# Side-chain swaps in a minibinder against a DUF6916 protein

The target is a DUF6916 domain-containing protein from Alcanivoracaceae.

Target sequence: MMVTLEQWKNCEGQVFTLEDGSTLTLAEVSVPSMAEGWECFSLLFAGNQQREQGTVAMRHDAAGELTVFLVPLGPLGSNDGTCYFEAVFNRQVANS

Starting minibinder, 64 residues: SSPIEQIVQAFIAIARRQVAALKGIKEKDVTVAQIKEIIKVNPYIRNFYERLPDLFDKELAKLQ

The predicted pose of the binder on its target:
Amino acid sequence: MMVTLEQWKNCEGQVFTLEDGSTLTLAEVSVPSMAEGWECFSLLFAGNQQREQGTVAMRHDAAGELTVFLVPLGPLGSNDGTCYFEAVFNRQVANS
Amino acid sequence: SSPIEQIVQAFIAIARRQVAALKGIKEKDVTVAQIKEIIKVNPYIRNFYERLPDLFDKELAKLQ
Repeated sequence: MMVTLEQWKNCEGQVFTLEDGSTLTLAEVSVPSMAEGWECFSLLFAGNQQREQGTVAMRHDAAGELTVFLVPLGPLGSNDGTCYFEAVFNRQVANS
Repeated sequence: SSPIEQIVQAFIAIARRQVAALKGIKEKDVTVAQIKEIIKVNPYIRNFYERLPDLFDKELAKLQ
């Protein structure tokens, strides 16, 4: 079952656990534009360790198990050790 | 611009930001070729590009 945009929005601020036991916090859900028949959004995750670009498996009690392609964005102006990552989703929706 | 063009423009902007972050350069210095490279490795943006390659290329040409 796919996690919907509304489910992602309900998880803002919540912690996701990766397969290696580390965690990422979903810092922001952004909707850059809307078009009929398409659902498009991005996720900003915050963590405390560097990661290379790639697909990770993660889990959360409400969202279940999922895979997400993360792109490292660096500290984005922070200086407290936070590393930010972005995932992008787009999909066609029939009657949404 | 049309809603689908706006989505394409947003994805190009996202790709440009991602290139800038990965290479440690300013967004204004990101080339179209570099944007196309990142589009191909991000499976969600690549899938969208493959459905609308002419529209993506048209919007990318505006950055030249």

All structures and binding outcomes here are computed predictions, and none comes from an experiment.

## The helices facing target N90 and W38

The first variant is F11->N/F48->M. In binder helix 1, F11 rests against target C40, V88 and N90, while F48 in helix 3 lies against target W38 and N90. The predicted effect on binding is strongly positive, and the variant becomes the parent sequence, on which further swaps are made.

N11 hydrogen-bonds to target N90, and M48 keeps both neighbours of the old ring. Elsewhere, binder I7 reaches target M34, binder L52 meets target W38, and binder R51 hydrogen-bonds to target Q92. An amide may suit the polar N90 better than a phenyl ring does, but the two swaps share the credit.

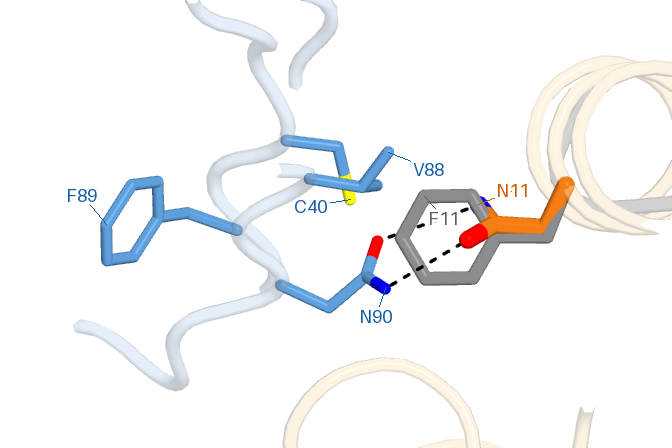
F11->N beside target C40, V88, F89 and N90, with the old side chain gray, the new one orange and target residues blue. Here and below, any dashes link polar atoms that lie close in one sampled model; some don't hold up in repeat predictions, and the text doesn't count them.

I4->M/I7->H/I14->W alters one face of helix 1. I4 touches target A35, E36 and W38, I7 lies along target S33, M34, A35 and C40, and I14 meets target V88. The computed verdict is a large loss, so the parent sequence stays.

The binder adopts a different pose, with M4 on target L44 and Y84, W14 on target P75 and L76, and H7 hydrogen-bonded to target S78 and the L73 backbone. The larger side chains may, together, no longer fit the original site.

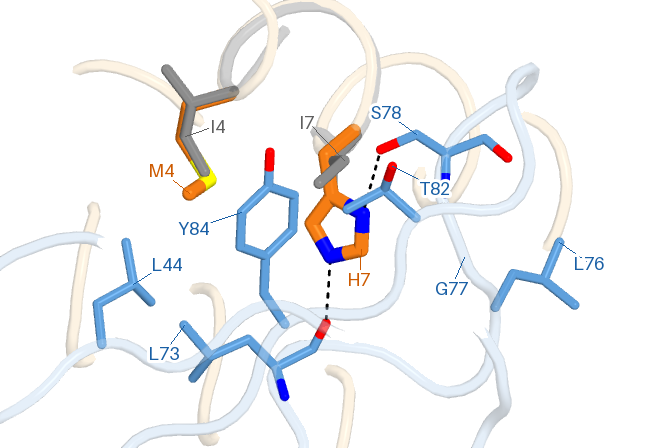
I7->H and I4->M, with the old binder laid onto the new pose, near target L44, L73, G77, S78 and Y84.

In L22->Y/Y44->I/N47->I, the helix 1 leucine starts against target Q53, V71 and P72. In helix 3, Y44 covers target F69, V88 and F89 and makes a backbone hydrogen bond to target N90, while N47 grazes target W38 and N90. The prediction lists the effect on binding as highly unfavorable, and the swaps are dropped. No reliable pose emerges, so contacts cannot show which swap is responsible.

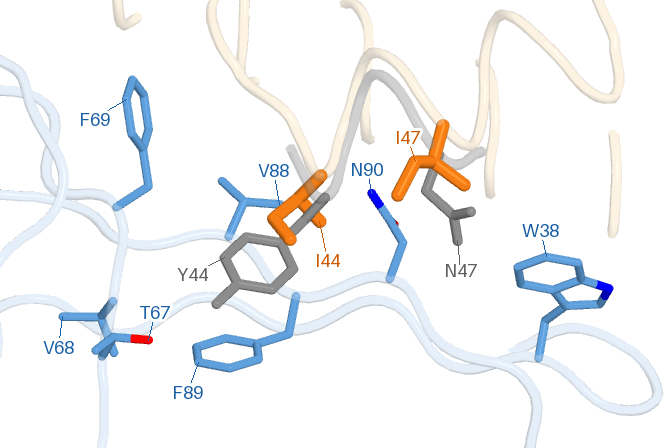
Y44->I and N47->I with target W38, F69, V88, F89 and N90.

R51->H replaces a helix 3 arginine that leans on target W38 and Q92 and hydrogen-bonds to the latter. The expected effect on affinity is beneficial, and H51 enters the parent sequence. Histidine keeps the same contacts, so these alone do not explain the gain. Its compact ring may hold them with less loss of flexibility than a long arginine chain.

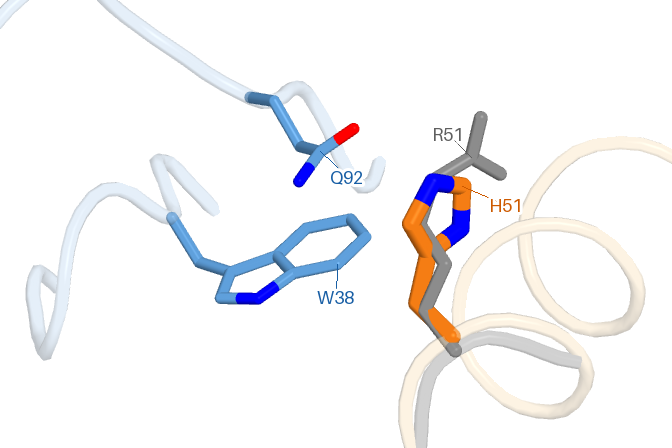
R51->H beside target W38 and Q92.

## Around target Q53, L73 and E86

I38->R/V41->I/I45->N changes residues that only skim the target. In helix 2, I38 is near target Q53, and V41 is near target Q53 and F69. In helix 3, I45 is near target V88 and N90. The modelled effect on binding is negative, and the parent sequence is retained.

R38 hydrogen-bonds to target Q53, and N45 to target N90. Binder P3 and A10 also settle against target A35 and P32. However, binder I4, I14 and Y44 lose their respective contacts with target E36, V88 and F69. The new hydrogen bonds may not repay that lost packing.

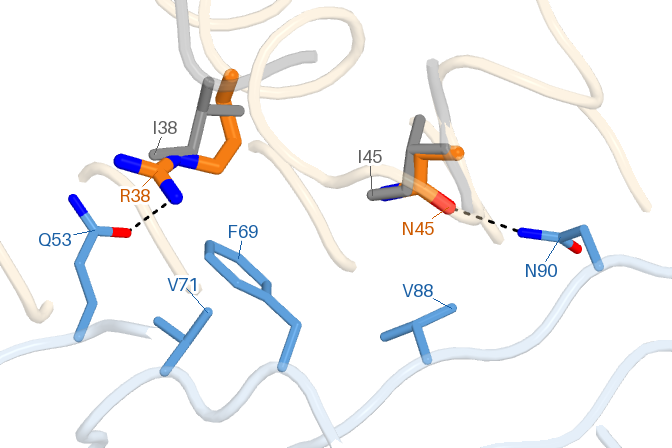
I45->N and I38->R with target Q53, F69, V71, V88 and N90.

A21->V enlarges the helix 1 alanine that sits against target L73. The predicted verdict is a large loss, and alanine stays. Valine still touches L73, so no missing contact accounts for the result. The space may admit little more than a methyl group, and a beta-branched residue is also generally less comfortable in a helix.

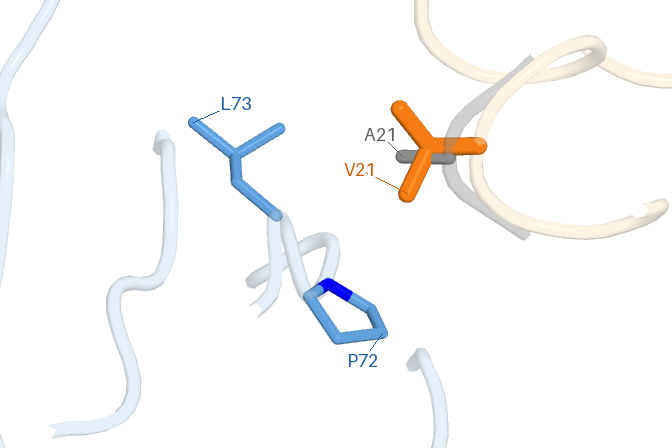
A21->V beside target P72 and L73.

R17->D reverses the charge of the helix 1 residue that forms a salt bridge with target E86. Its computed effect on binding is very unfavorable, and arginine is kept. D17 finds no lasting partner on the target. The likely cause is that the swap both removes the bridge and brings a carboxylate near another negative charge.

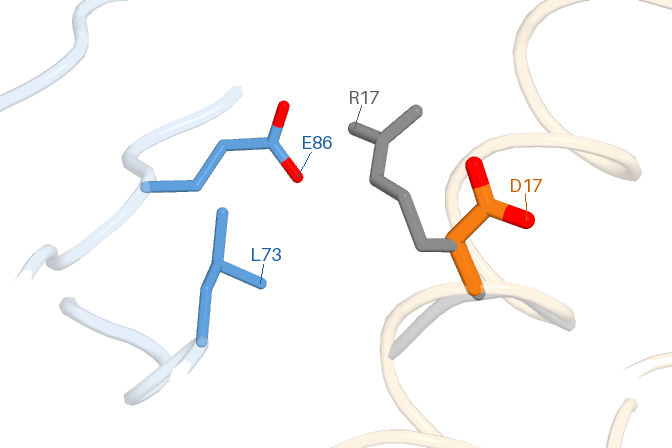
R17->D with target L73 and E86.

R17->K/A21->D/V41->I revisits the bridge to target E86, the contact with target L73 and the light touch on target Q53 and F69. The expected effect on affinity is severely detrimental, and none of the swaps is adopted. The binder cannot be placed with confidence. Lysine preserves the positive charge, so aspartate beside the nonpolar L73 is a plausible cause, though this variant does not isolate it.

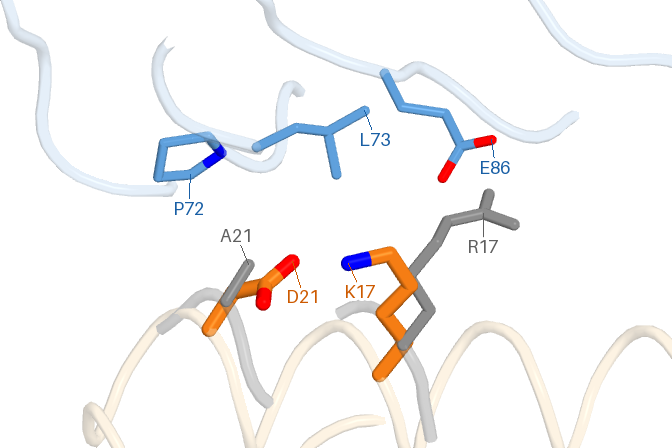
A21->D and R17->K with target P72, L73 and E86.

V41->L, on its own, lengthens the helix 2 side chain that brushes target Q53 and F69. The predicted effect on binding is negative, so valine remains. Leucine makes the same marginal contacts, which leave the loss unexplained.

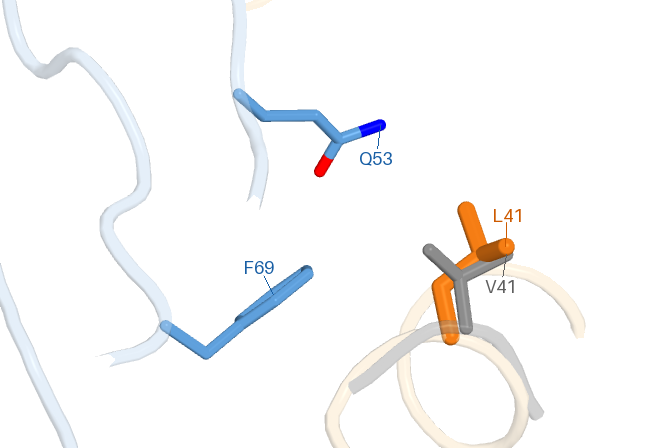
V41->L near target Q53 and F69.

## Target W38, Q92 and Q53

P3->V/H51->N pairs a helix 1 proline that grazes target A35 with the histidine that rests on target W38 and hydrogen-bonds to target Q92. The modelled verdict is a large loss, leaving the parent sequence unchanged. V3 sits more fully on A35, while N51 keeps W38 but loses Q92. Asparagine may be too short to span both, although removing the proline could also contribute.

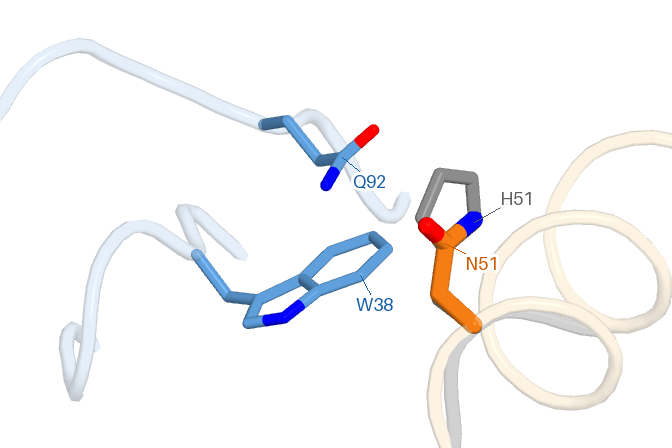
H51->N beside target W38 and Q92.

I38->Q puts an amide at the helix 2 position where isoleucine scarcely reaches target Q53. The prediction lists its effect on binding as favorable, and Q38 joins the parent sequence. The glutamine hydrogen-bonds to Q53, probably giving that polar residue a partner that isoleucine cannot supply. Arginine also bonds to Q53 in I38->R/V41->I/I45->N, so that variant's loss may stem from arginine's size or charge, or from the accompanying swaps.

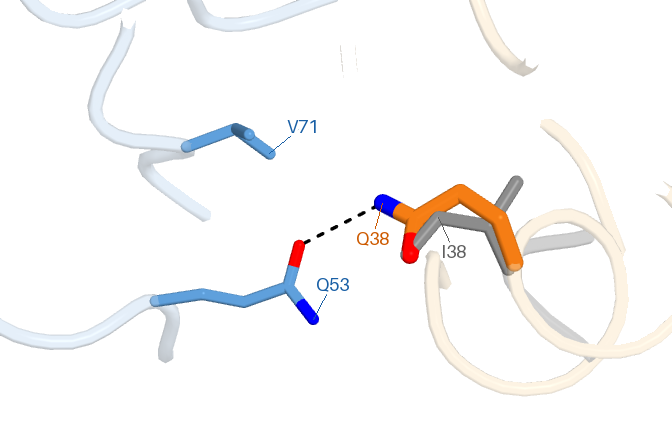
I38->Q with target Q53 and V71.

N47->W/M48->H places two rings side by side in helix 3. N47 lightly touches target W38 and N90, and M48 lies against target W38, C40 and N90. The expected effect on affinity is strongly detrimental, and the pair is set aside.

W47 rests on target W38, while H48 keeps W38 and N90 but loses C40. Binder Y44 gains a hydrogen bond to the target F69 backbone, but binder I4 loses target A35, E36 and W38. Crowding around W38 may displace the start of helix 1.

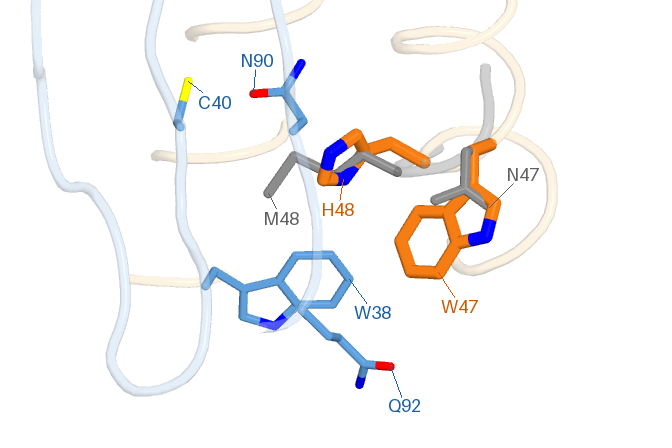
M48->H and N47->W with target W38, C40, N90 and Q92.

## The target strand from V88 to N90

Q6->K/I7->A/Y44->G spans helices 1 and 3. Q6 has no consistent target contact, and I7 lies along target S33, M34, A35 and C40. Y44 covers target F69, V88 and F89, with its backbone bonded to target N90. The computed effect on binding is positive, and all three swaps pass into the parent sequence.

K6 and A7 only brush the target loop around S33, and G44 retains the backbone hydrogen bond. Binder I45 now packs against target V88, and binder N47 hydrogen-bonds to the target N90 backbone. Binder I4 gives up target A35 and E36, and binder I14 gives up V88. Less bulk may let helix 3 settle closer to the strand, but no single swap can be credited.

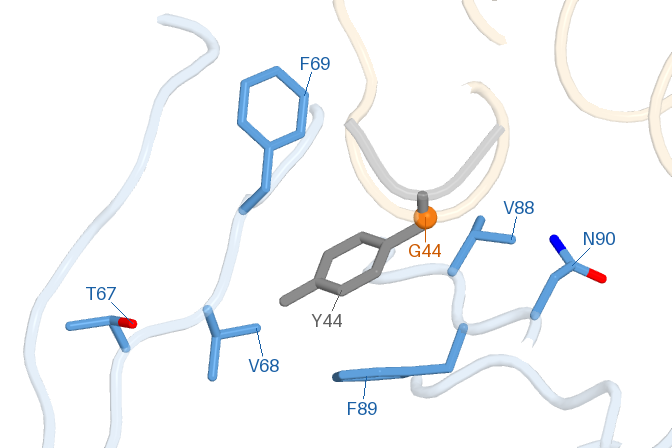
Y44->G with target F69, V88, F89 and N90.

I45->H exchanges the helix 3 isoleucine now resting on target V88 for a polar ring. The predicted verdict is neutral, and the parent sequence keeps isoleucine. Histidine also lies against V88, which suggests that this contact tolerates more than one kind of side chain.

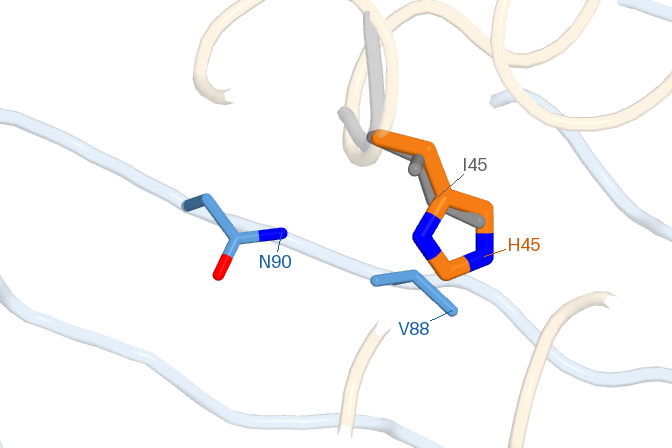
I45->H beside target V88 and N90.

A7->L/L22->Q/G44->N changes the alanine skimming target S33 and A35, the leucine against target Q53, V71 and P72, and the glycine bonded to target N90. The modelled effect on binding is unfavorable, and the parent sequence stands.

L7 reaches target A35, W38 and C40, and Q22 adds a hydrogen bond to target Q53. N44 touches target V88 and F89 and bonds to the V88 backbone. Binder I4 and I14 regain target A35 and V88, but binder I45 and N47 lose their hold on the strand. Those helix 3 contacts may be worth more than the additions.

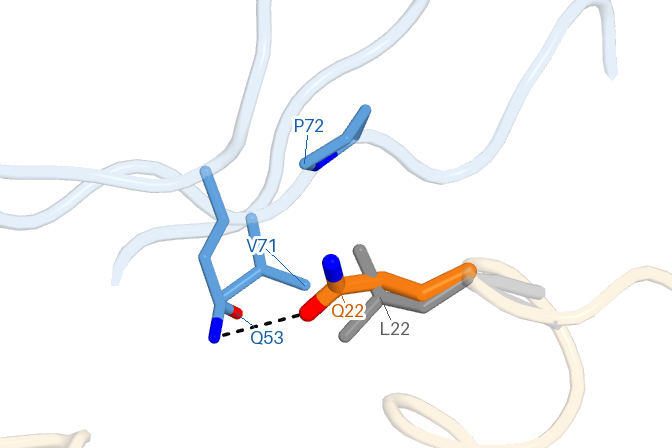
L22->Q with target Q53, V71 and P72.

P3->G/G44->Y/M48->V includes a return to tyrosine at binder position 44. Beforehand, P3 grazes target M34 and A35, G44 bonds through its backbone to target N90, and M48 lies on target W38 and N90. The expected effect on affinity is sharply detrimental, and the swaps are not kept.

G3 skims target A35, and V48 keeps the methionine's neighbours. Y44 again covers target F69, V88 and F89, and binder I14 regains V88. Binder I4 loses target W38, however, and binder I45 and N47 lose their strand contacts. As with asparagine, a side chain at position 44 may hold helix 3 away, though the other swaps prevent a firm assignment.

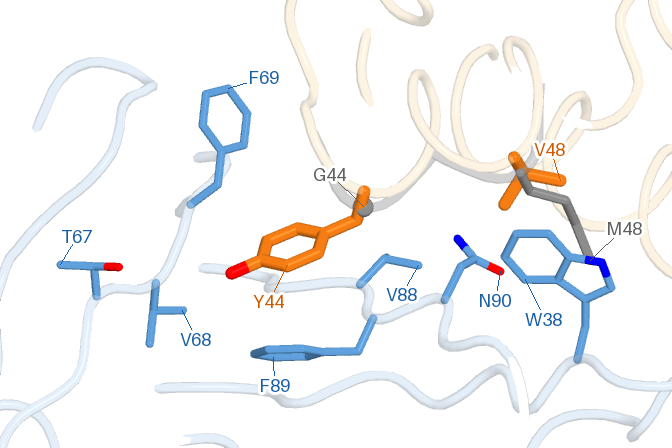
G44->Y and M48->V with target W38, F69, V88, F89 and N90.

## The whole interface

The best design in the series carries Q6->K/I7->A/F11->N/I38->Q/Y44->G/F48->M/R51->H. It is predicted to bind far better than the starting design, and its interface is modelled with confidence.

Final sequence: SSPIEKAVQANIAIARRQVAALKGIKEKDVTVAQIKEQIKVNPGIRNMYEHLPDLFDKELAKLQ

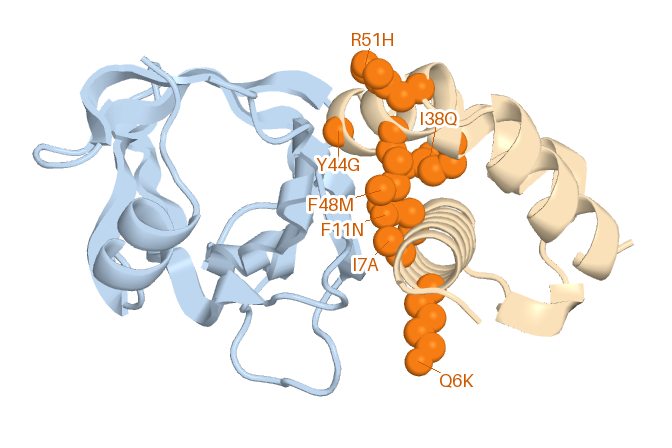
The final complex, with the target pale blue, the binder pale orange and side chains that differ from the start as orange spheres.

The predictions favor a binder that supplies partners for the target's polar residues. Target N90 takes hydrogen bonds from binder N11, N47 and the G44 backbone, and target E86 pairs with binder R17 and Q18. Single swaps support a positive charge at binder position 17, glutamine at 38 facing target Q53, and histidine at 51 spanning target W38 and Q92.

Packing completes the interface. Binder I4, M48 and L52 gather around target W38, binder N42 and P43 meet target F69, and binder L22 covers target V71 and P72. Target L73 favors a small alanine at binder position 21, whereas target V88 accepts isoleucine or histidine at 45. Small residues at binder positions 7 and 44 are favored, as are N11 and M48, though only on the evidence of combined swaps.

The predictions argue against aspartate at binder position 17, valine at 21 and leucine at 41. Less directly, they disfavor extra bulk along helix 1, paired rings at 47 and 48, and new contacts made at the expense of helix 3's hold on target V88 and N90.